# Fitting a nanobody to a helical face of an FCD domain-containing protein

The surface covered by this nanobody was a mostly helical patch near the C-terminal end of the target, an FCD domain-containing protein from Paenibacillus. Methionine and leucine side chains lay there among charged and polar neighbours. All structures and changes in binding described here were computed by a model, not measured.

Target sequence: MKREEAYLYMRDRIIDRTWDVGKSISVNDVCAMLGMSRTPVQEALTRLEQQGYVSITPQVGAFVRRPASEEVFERLLTRAALEAVTAEWAALRITAKQLDAIEAILGQMELSGLTSHEYANLNREFHRTIHLASGLSYVQRLVEQHWDYLEYAAETDQLFMDGQIKRSLAEHRMIFHGLKDGNGALTKQLMENHMVRVAHHLKRQNELTENIDNS

Starting nanobody (VHH): QVQLQESGGGLVQPGGSLRLSCAASGDNIRFIISGWYRQAPGHQRELVAVKLSEDNSLYTESVKGRFTISRDNARKMVYLQMNSLKPEDTAVYYCNALIRDLSAPDEAVETYWGQGTQVTVSS

Predicted structure:
Amino acid sequence: MKREEAYLYMRDRIIDRTWDVGKSISVNDVCAMLGMSRTPVQEALTRLEQQGYVSITPQVGAFVRRPASEEVFERLLTRAALEAVTAEWAALRITAKQLDAIEAILGQMELSGLTSHEYANLNREFHRTIHLASGLSYVQRLVEQHWDYLEYAAETDQLFMDGQIKRSLAEHRMIFHGLKDGNGALTKQLMENHMVRVAHHLKRQNELTENIDNS
Amino acid sequence: QVQLQESGGGLVQPGGSLRLSCAASGDNIRFIISGWYRQAPGHQRELVAVKLSEDNSLYTESVKGRFTISRDNARKMVYLQMNSLKPEDTAVYYCNALIRDLSAPDEAVETYWGQGTQVTVSS
């Protein structure tokens, strides 16, 4: 459990940008902060490296990492495939109470005047409610890990500017109808198409951002 | 204001065909997403077909292979070709579309519904 505490502590500082890209992570400082020996902290760093949050260079140190845009795109496609599966099973298992909750979230997302951050939070709750309704606990954990990483890596709340919001709202309502109908096959396809479209849009935005940064 | 108007419903025998049309009003509009829903008496409205892009259309399982959604942005039309009709296809059919109005300030994008057209397949 000390390795989990160390992992969450360091991951949260990376995600909330207390530790920015390129920051050197001192094992000694983390040990002192958490009152731990080196072993659980080093094990947590290995896990963070495997997940892509840090790079460890022998004889140099451990550093906060920013993934390349191609890796981000691959992770978005992975999330799309996992959420398509959870959407299918959610349609077969969802309760009337869960449908009411999803409809309320959608109603809030459709309000005028939302900031992109407010929209992104509601959007994550829409997706979370669906994959929780699936009853696929292992897949749920994988989906949540991808959301955590991609909110950091892809800065996805910037995707929800006006030009994309109306299309996503229409797609969300189609997914909701599939859930109401108990239609697993159609709901799977609707979710997959929605998520793949968003992944392609983010890839295009990242390519434009890289061109600006390189100039 | 953009309005959607369905047409082409009617009475048909089992095995027959109908083509539903959905016309959008306005001079300068573009369909982004188009769909057809249906509602039988005593049932909830259900999604039948959706055209997500020029290359991507999805159908509920009960109509796959029999129904085809298409659209023509130049004519401001969405279509549903319904072949091999069954009594179970009897319903009011509704057009739904996400439309960009290029003549509006900010080129507004909104969702619209038609009023519905009756399809009756009698045995």

Numbering runs sequentially along each chain, without an antibody scheme, and every mutation is in the binder.

At the start, target Met174 was covered by binder Ile33, Leu47 and Val50, while binder Leu58 lay across target Leu186, Gln189 and Leu190. Target Arg167 met all three CDR loops, through binder Ile32, Leu98 and a backbone hydrogen bond with Leu52. Binder Asn56 hydrogen-bonded to target Asn193, and binder Glu110 formed a salt bridge with target Lys166. From the binder's framework, Tyr37 rested on target His177, while Gln44 and Thr60 hydrogen-bonded to target Lys180 and Asn183, respectively.

Each mutant was built from, and compared with, the best design so far, called the baseline.

## 1. p.Ile32Tyr

The CDR1 mutation p.Ile32Tyr was predicted to impair binding severely. Isoleucine had rested against target Arg167, whose long aliphatic stem can support a hydrophobic neighbour. With tyrosine, the model found no reliable placement for the nanobody, perhaps because the ring needed too much room. The starting design remained the baseline.

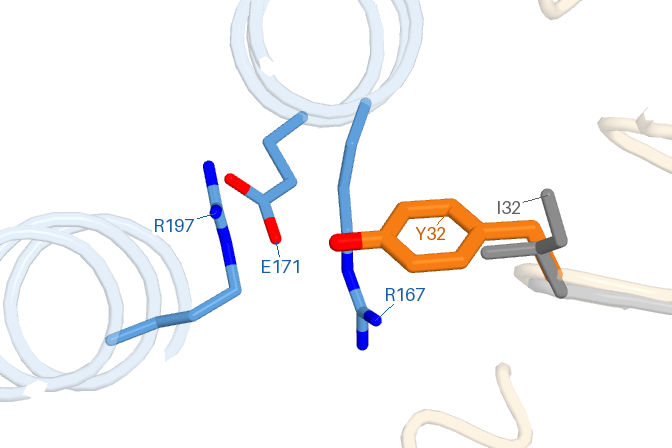
Binder p.Ile32Tyr overlaid on the earlier pose near target Arg167, Glu171 and Arg197, with the old side chain gray, the new one orange and target residues blue. In every panel, a dashed line is a polar contact in that particular model; the description keeps to bonds found in a majority of the models.

## 2. p.Leu52Ile and p.Leu58Phe

Combining p.Leu52Ile and p.Leu58Phe in CDR2 gave a mutant that underperformed in silico. Binder Leu52 had contacted target Arg167 and Asn193, and Leu58 had covered the patch around target Leu190. The new pose was too uncertain to interpret. Both replacements were hydrophobic, which suggested a problem of shape, though either could have been responsible. Neither was kept.

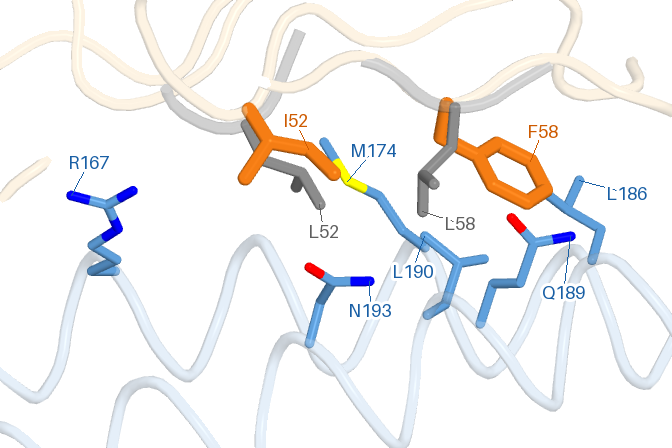
Binder p.Leu52Ile and p.Leu58Phe overlaid on the earlier pose, with target Arg167, Met174, Leu186, Gln189, Leu190 and Asn193.

## 3. p.Leu52Phe and p.Ala108Glu

The mutant carrying p.Leu52Phe and p.Ala108Glu outperformed the baseline in silico. Binder Phe52 lacked the backbone hydrogen bond to target Arg167 in this prediction, but it kept the contact with Asn193 and reached Met174 and Leu190. Binder Leu47 also gained contact with target Leu190. Position 108, in CDR3, had no lasting partner as either alanine or glutamate.

An aromatic ring bridging hydrophobic target side chains was the more plausible explanation, although the mutations were not tested separately. Both entered the baseline.

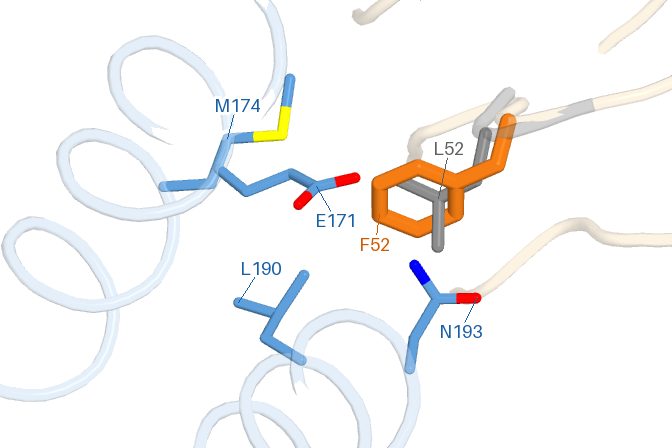
Binder p.Leu52Phe beside target Glu171, Met174, Leu190 and Asn193.

## 4. p.Ile33Tyr and p.Leu58Gly

With p.Ile33Tyr and p.Leu58Gly, the nanobody was far less likely to bind, by the model. Binder Ile33 had sat against target Glu171 and Met174, and binder Leu58 against target Gln189 and Leu190. No dependable complex emerged for the mutant. Tyrosine may have crowded the first site, glycine may have left a gap at the second, or both. The pair was discarded.

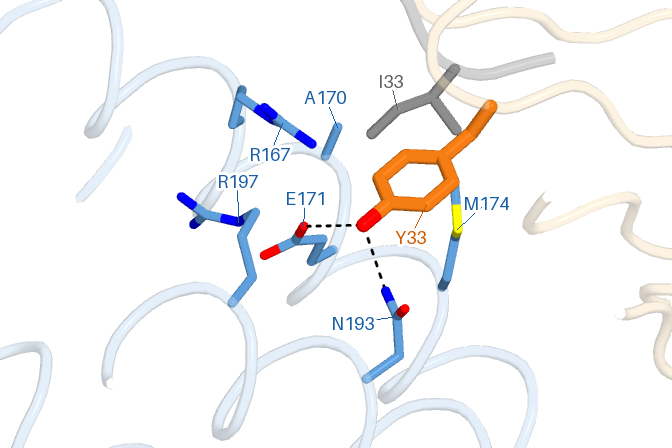
Binder p.Ile33Tyr among target residues including Arg167, Ala170, Glu171 and Met174.

## 5. p.Leu98Tyr

In CDR3, p.Leu98Tyr was expected to make a much weaker binder. Leucine had nestled against target Arg167 and Ala170, whereas the tyrosine mutant could not be placed with confidence. A small residue such as alanine lets a partner approach the helix closely, and a long, rigid ring may not have suited that spot. Leu98 stayed.

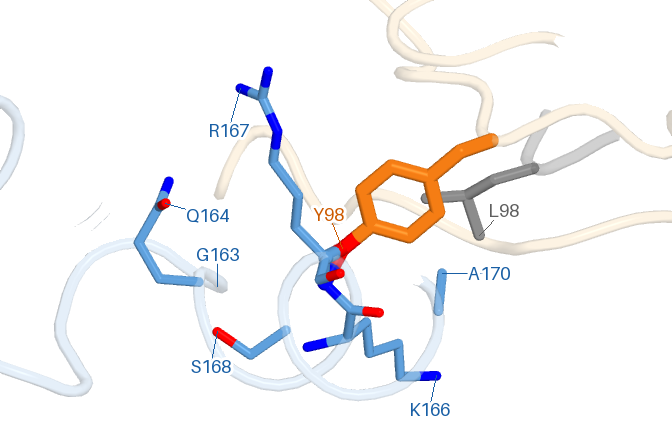
Binder p.Leu98Tyr with nearby target residues, including Lys166, Arg167 and Ala170.

## 6. p.Leu98Pro

At the same position, p.Leu98Pro underperformed by a wide margin in silico, and its binding geometry was unresolved. Proline probably could not match leucine's reach toward target Arg167 and Ala170. It also restricts the backbone and removes an amide hydrogen, which may have disturbed the base of CDR3. The baseline was unchanged.

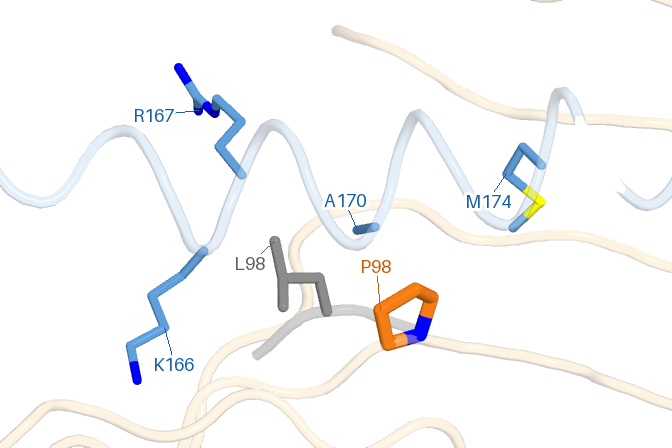
Binder p.Leu98Pro next to target Lys166, Arg167, Ala170 and Met174.

## 7. p.Phe52Leu and p.Ala104Arg

Together, p.Phe52Leu and p.Ala104Arg were predicted to impair binding. Restoring binder Leu52 recovered the backbone hydrogen bond to target Arg167 and preserved contact with Asn193, but gave up Met174 and Leu190. Binder position 104 made no consistent contact before or after. This supported the idea that the ring's hydrophobic coverage mattered, although the added charge might have contributed. Phe52 and Ala104 were retained.

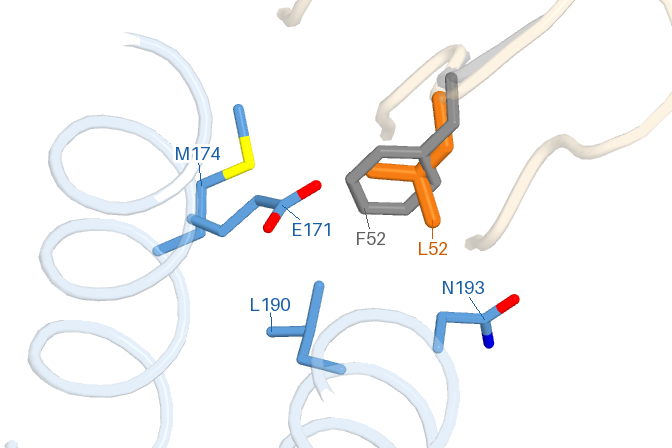
Binder p.Phe52Leu with target Glu171, Met174, Leu190 and Asn193.

## 8. p.Ile32Trp and p.Glu107Tyr

The p.Ile32Trp and p.Glu107Tyr mutant was expected to be a far weaker binder. Of the original residues, only Ile32 had held a steady contact, with target Arg167, and the mutant offered no trustworthy pose for comparison. Excess bulk at position 32 would agree with mutant 1, but an effect of the CDR3 tyrosine could not be excluded. Both were dropped.

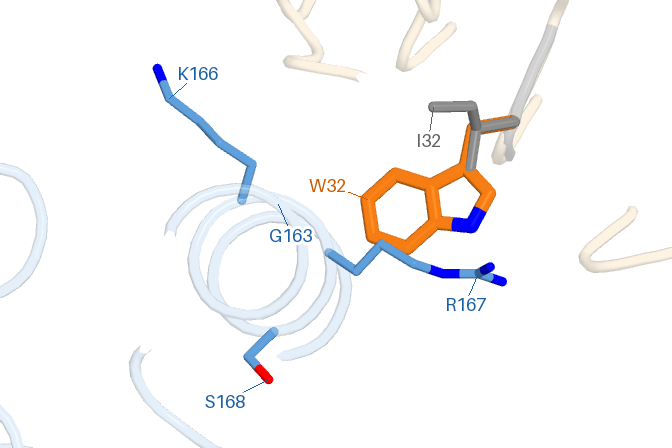
Binder p.Ile32Trp superimposed on the earlier pose, near target Gly163, Lys166, Arg167 and Ser168.

## 9. p.Ile32Trp and p.Asn96Leu

Pairing p.Ile32Trp with p.Asn96Leu made binding much less likely, by the model. In the baseline, binder Ile32 leaned on target Arg167 and binder Asn96 only grazed target Met174. Leucine is a reasonable partner for methionine, but the uncertain complex could not show whether they met. Tryptophan, shared with the previous mutant, was the natural suspect, though it was not isolated. Neither mutation was carried forward.

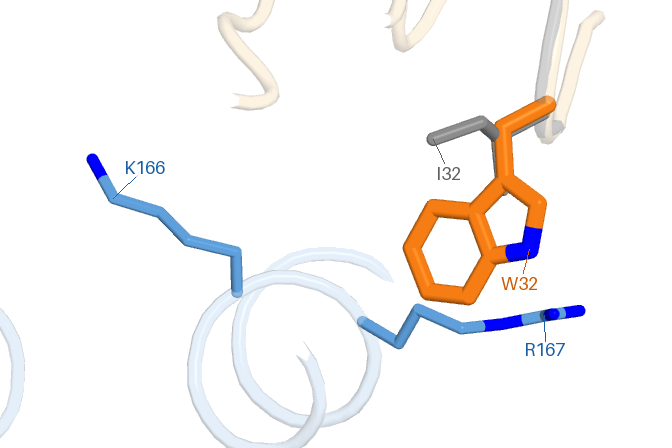
Binder p.Ile32Trp laid over the earlier pose beside target Lys166 and Arg167.

## 10. p.Tyr59Ile

The single CDR2 mutation p.Tyr59Ile underperformed in silico. Tyrosine had brushed target Leu186, and isoleucine made no persistent contact. So marginal a loss explained the result only weakly. The beta-branched replacement might also have altered how this stretch of the binder supported its neighbours. Tyr59 was kept.

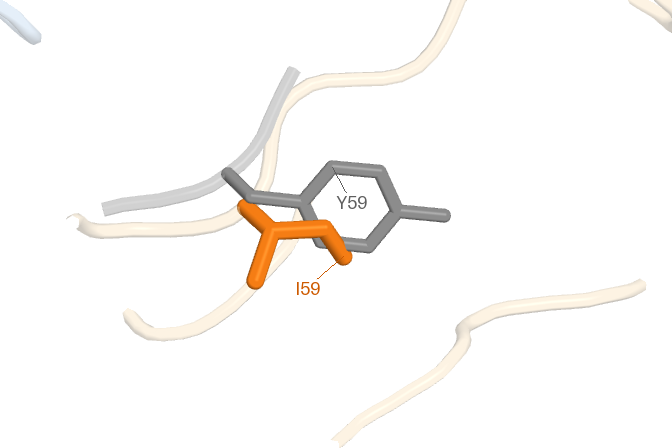
Binder p.Tyr59Ile, with no target residue close enough to draw.

## 11. p.Phe52Trp and p.Leu98Arg

Introducing p.Phe52Trp with p.Leu98Arg was predicted to impair binding greatly. Binder Phe52 had spanned target Met174, Leu190 and Asn193, while binder Leu98 had met target Arg167 and Ala170. The model settled on no convincing arrangement afterwards. Tryptophan may have been too large, or the new arginine may have been repelled by target Lys166 and Arg167. The baseline stood.

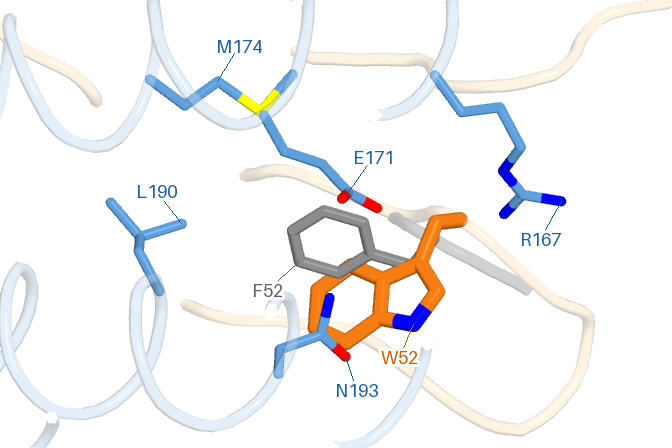
Binder p.Phe52Trp overlaid on the earlier pose, with target Arg167, Glu171, Met174, Leu190 and Asn193.

## 12. p.Ile32Tyr and p.Phe52Leu

A mutant with p.Ile32Tyr and p.Phe52Leu underperformed heavily in silico, and its contacts could not be assigned reliably. It replaced both the isoleucine against target Arg167 and the ring over target Met174 and Leu190. Tyr32 alone had already caused a large predicted loss, so little could be learned about position 52. Both mutations were set aside.

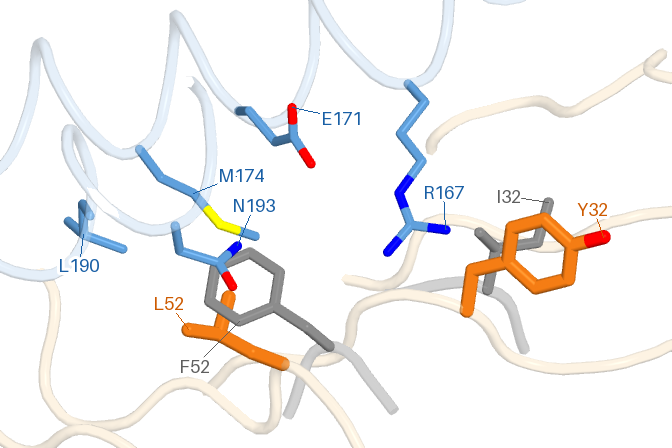
Binder p.Phe52Leu and p.Ile32Tyr with target Arg167, Glu171, Met174, Leu190 and Asn193.

## 13. p.Leu58Ile

With p.Leu58Ile alone, the nanobody was expected to be a much stronger binder. Isoleucine preserved leucine's contacts with target Gln189 and Leu190 and added Asn193, which binder Phe52 also touched.

Leucine and isoleucine are isomers that differ in where the side chain branches. The gain therefore probably came from a closer fit to this helix, since size and hydrophobicity hardly changed. Ile58 joined the baseline.

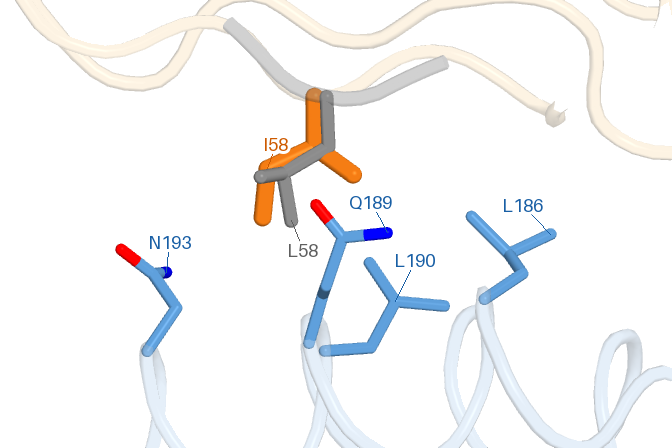
Binder p.Leu58Ile beside target Leu186, Gln189, Leu190 and Asn193.

## 14. p.Tyr59Leu

Next door, p.Tyr59Leu left predicted binding about the same. Tyrosine and leucine each skimmed target Leu186 and Gln189, suggesting that the ring and hydroxyl were dispensable. Leucine preserved a light touch where isoleucine had lost it, although those mutants came from different baselines. With no clear gain, Tyr59 remained.

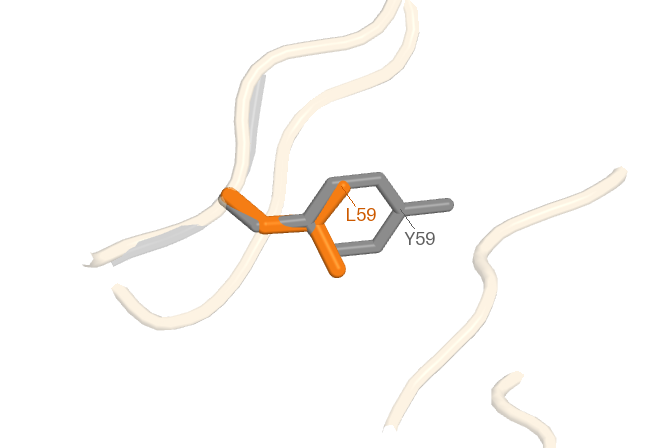
Binder p.Tyr59Leu, with no target residue within drawing range.

## 15. p.Arg100Leu

The CDR3 mutation p.Arg100Leu was predicted to improve binding. Neither side chain engaged the target consistently, so the contacts did not explain the result. Removing a positive charge from a loop that faced target Lys166 and Arg167 might have helped, as might a change in loop shape. Leu100 was carried into the baseline.

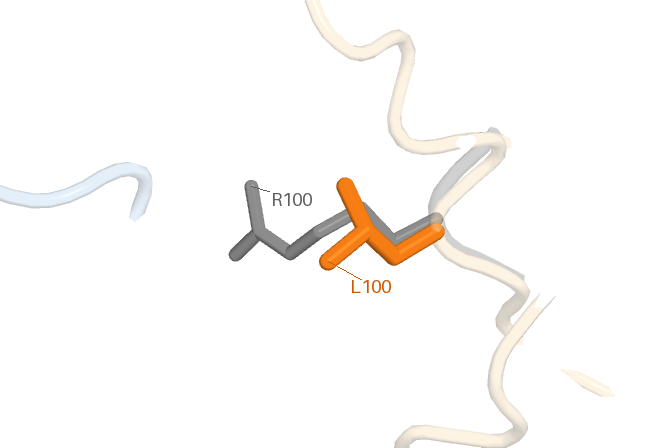
Binder p.Arg100Leu, with no target residue near enough to be shown.

## 16. p.Val109Thr

The p.Val109Thr mutant performed on a par with the baseline in silico. Threonine resembles valine with a hydroxyl in place of one methyl group, and both lay against target Lys166. Elsewhere, a backbone hydrogen bond between binder Phe52 and target Arg167, present in this baseline, disappeared without an evident net cost. Val109 was retained.

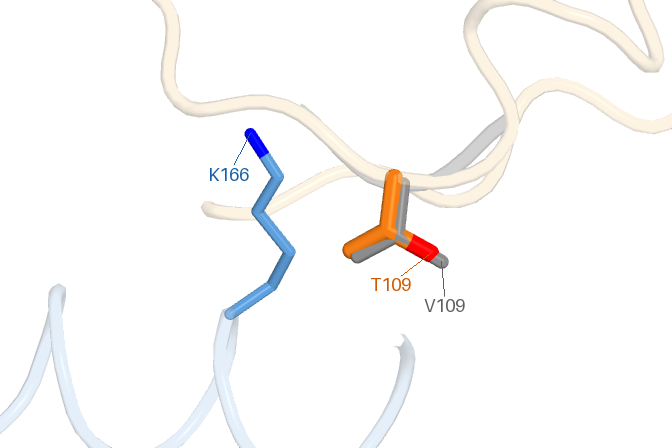
Binder p.Val109Thr alongside target Lys166.

## 17. p.Val50Leu and p.Leu98Asp

The combination of p.Val50Leu and p.Leu98Asp left the nanobody far less likely to bind, by the model. Binder Val50 had touched target Met174, and binder Leu98 had lain along target Lys166 and Arg167. Aspartate might seem a good match for those positive residues, yet no credible pose resulted. The site may have needed a nonpolar partner for their aliphatic stems, or the larger Leu50 may have crowded target Met174. Neither mutation was adopted.

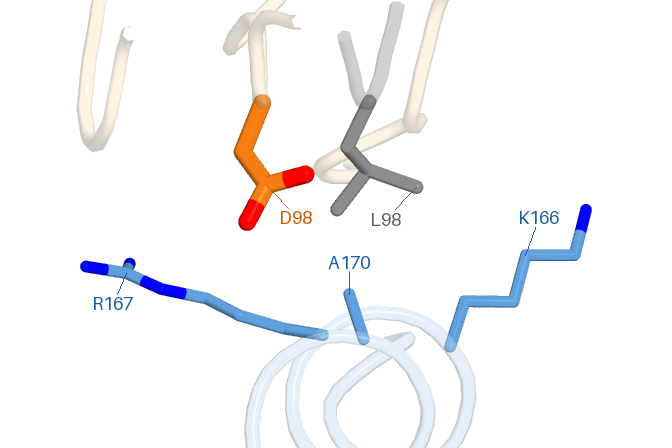
Binder p.Leu98Asp near target Lys166, Arg167 and Ala170.

## The final design and what this target wants

The best design was mutant 15, carrying p.Leu52Phe, p.Leu58Ile, p.Arg100Leu and p.Ala108Glu. It far outperformed the starting nanobody in silico, and its interface was predicted with confidence.

Final sequence: QVQLQESGGGLVQPGGSLRLSCAASGDNIRFIISGWYRQAPGHQRELVAVKFSEDNSIYTESVKGRFTISRDNARKMVYLQMNSLKPEDTAVYYCNALILDLSAPDEEVETYWGQGTQVTVSS

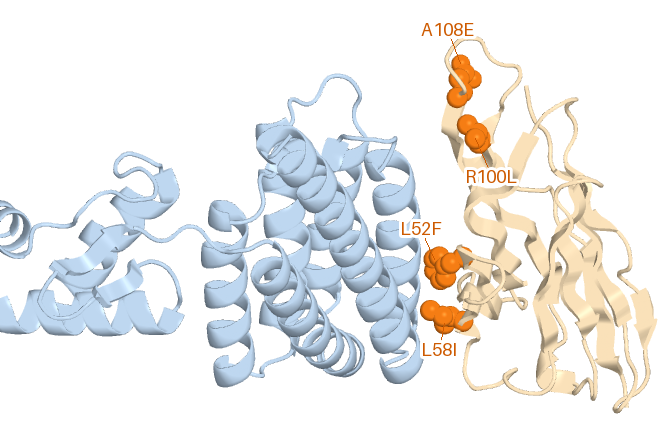
The whole final complex, with the target pale blue, the binder pale orange and side chains that differ from the start as orange spheres.

The predictions favored closely fitted hydrophobic coverage of target Met174 and Leu190. In CDR2, that meant phenylalanine at binder position 52 and isoleucine at 58, the latter being the clearest single gain. Binder Ile33, Leu47 and Val50 completed the cluster. Beside target Arg167, the model preferred the aliphatic binder residues Ile32 and Leu98 in every comparison. It also favored leucine over arginine at binder position 100, for reasons the contacts left open.

Around this core, binder Tyr37 kept its contact, Gln44, Asn56 and Thr60 their hydrogen bonds, and Glu110 its salt bridge. None was mutated, so their importance went untested, as did the possible repulsion between binder Glu46 and target Asp181. The binder tolerated leucine at 59 and threonine at 109.

The changes most clearly to avoid, by the model, were tyrosine at 32, tyrosine or proline at 98 and, less severely, isoleucine at 59. Paired mutations also cast doubt on tryptophan at 32 or 52, extra bulk at 33 or 50, glycine or phenylalanine at 58, and either charge at 98. Even beside this target's charged residues, the predictions favored a core of nonpolar side chains with suitable size and branching.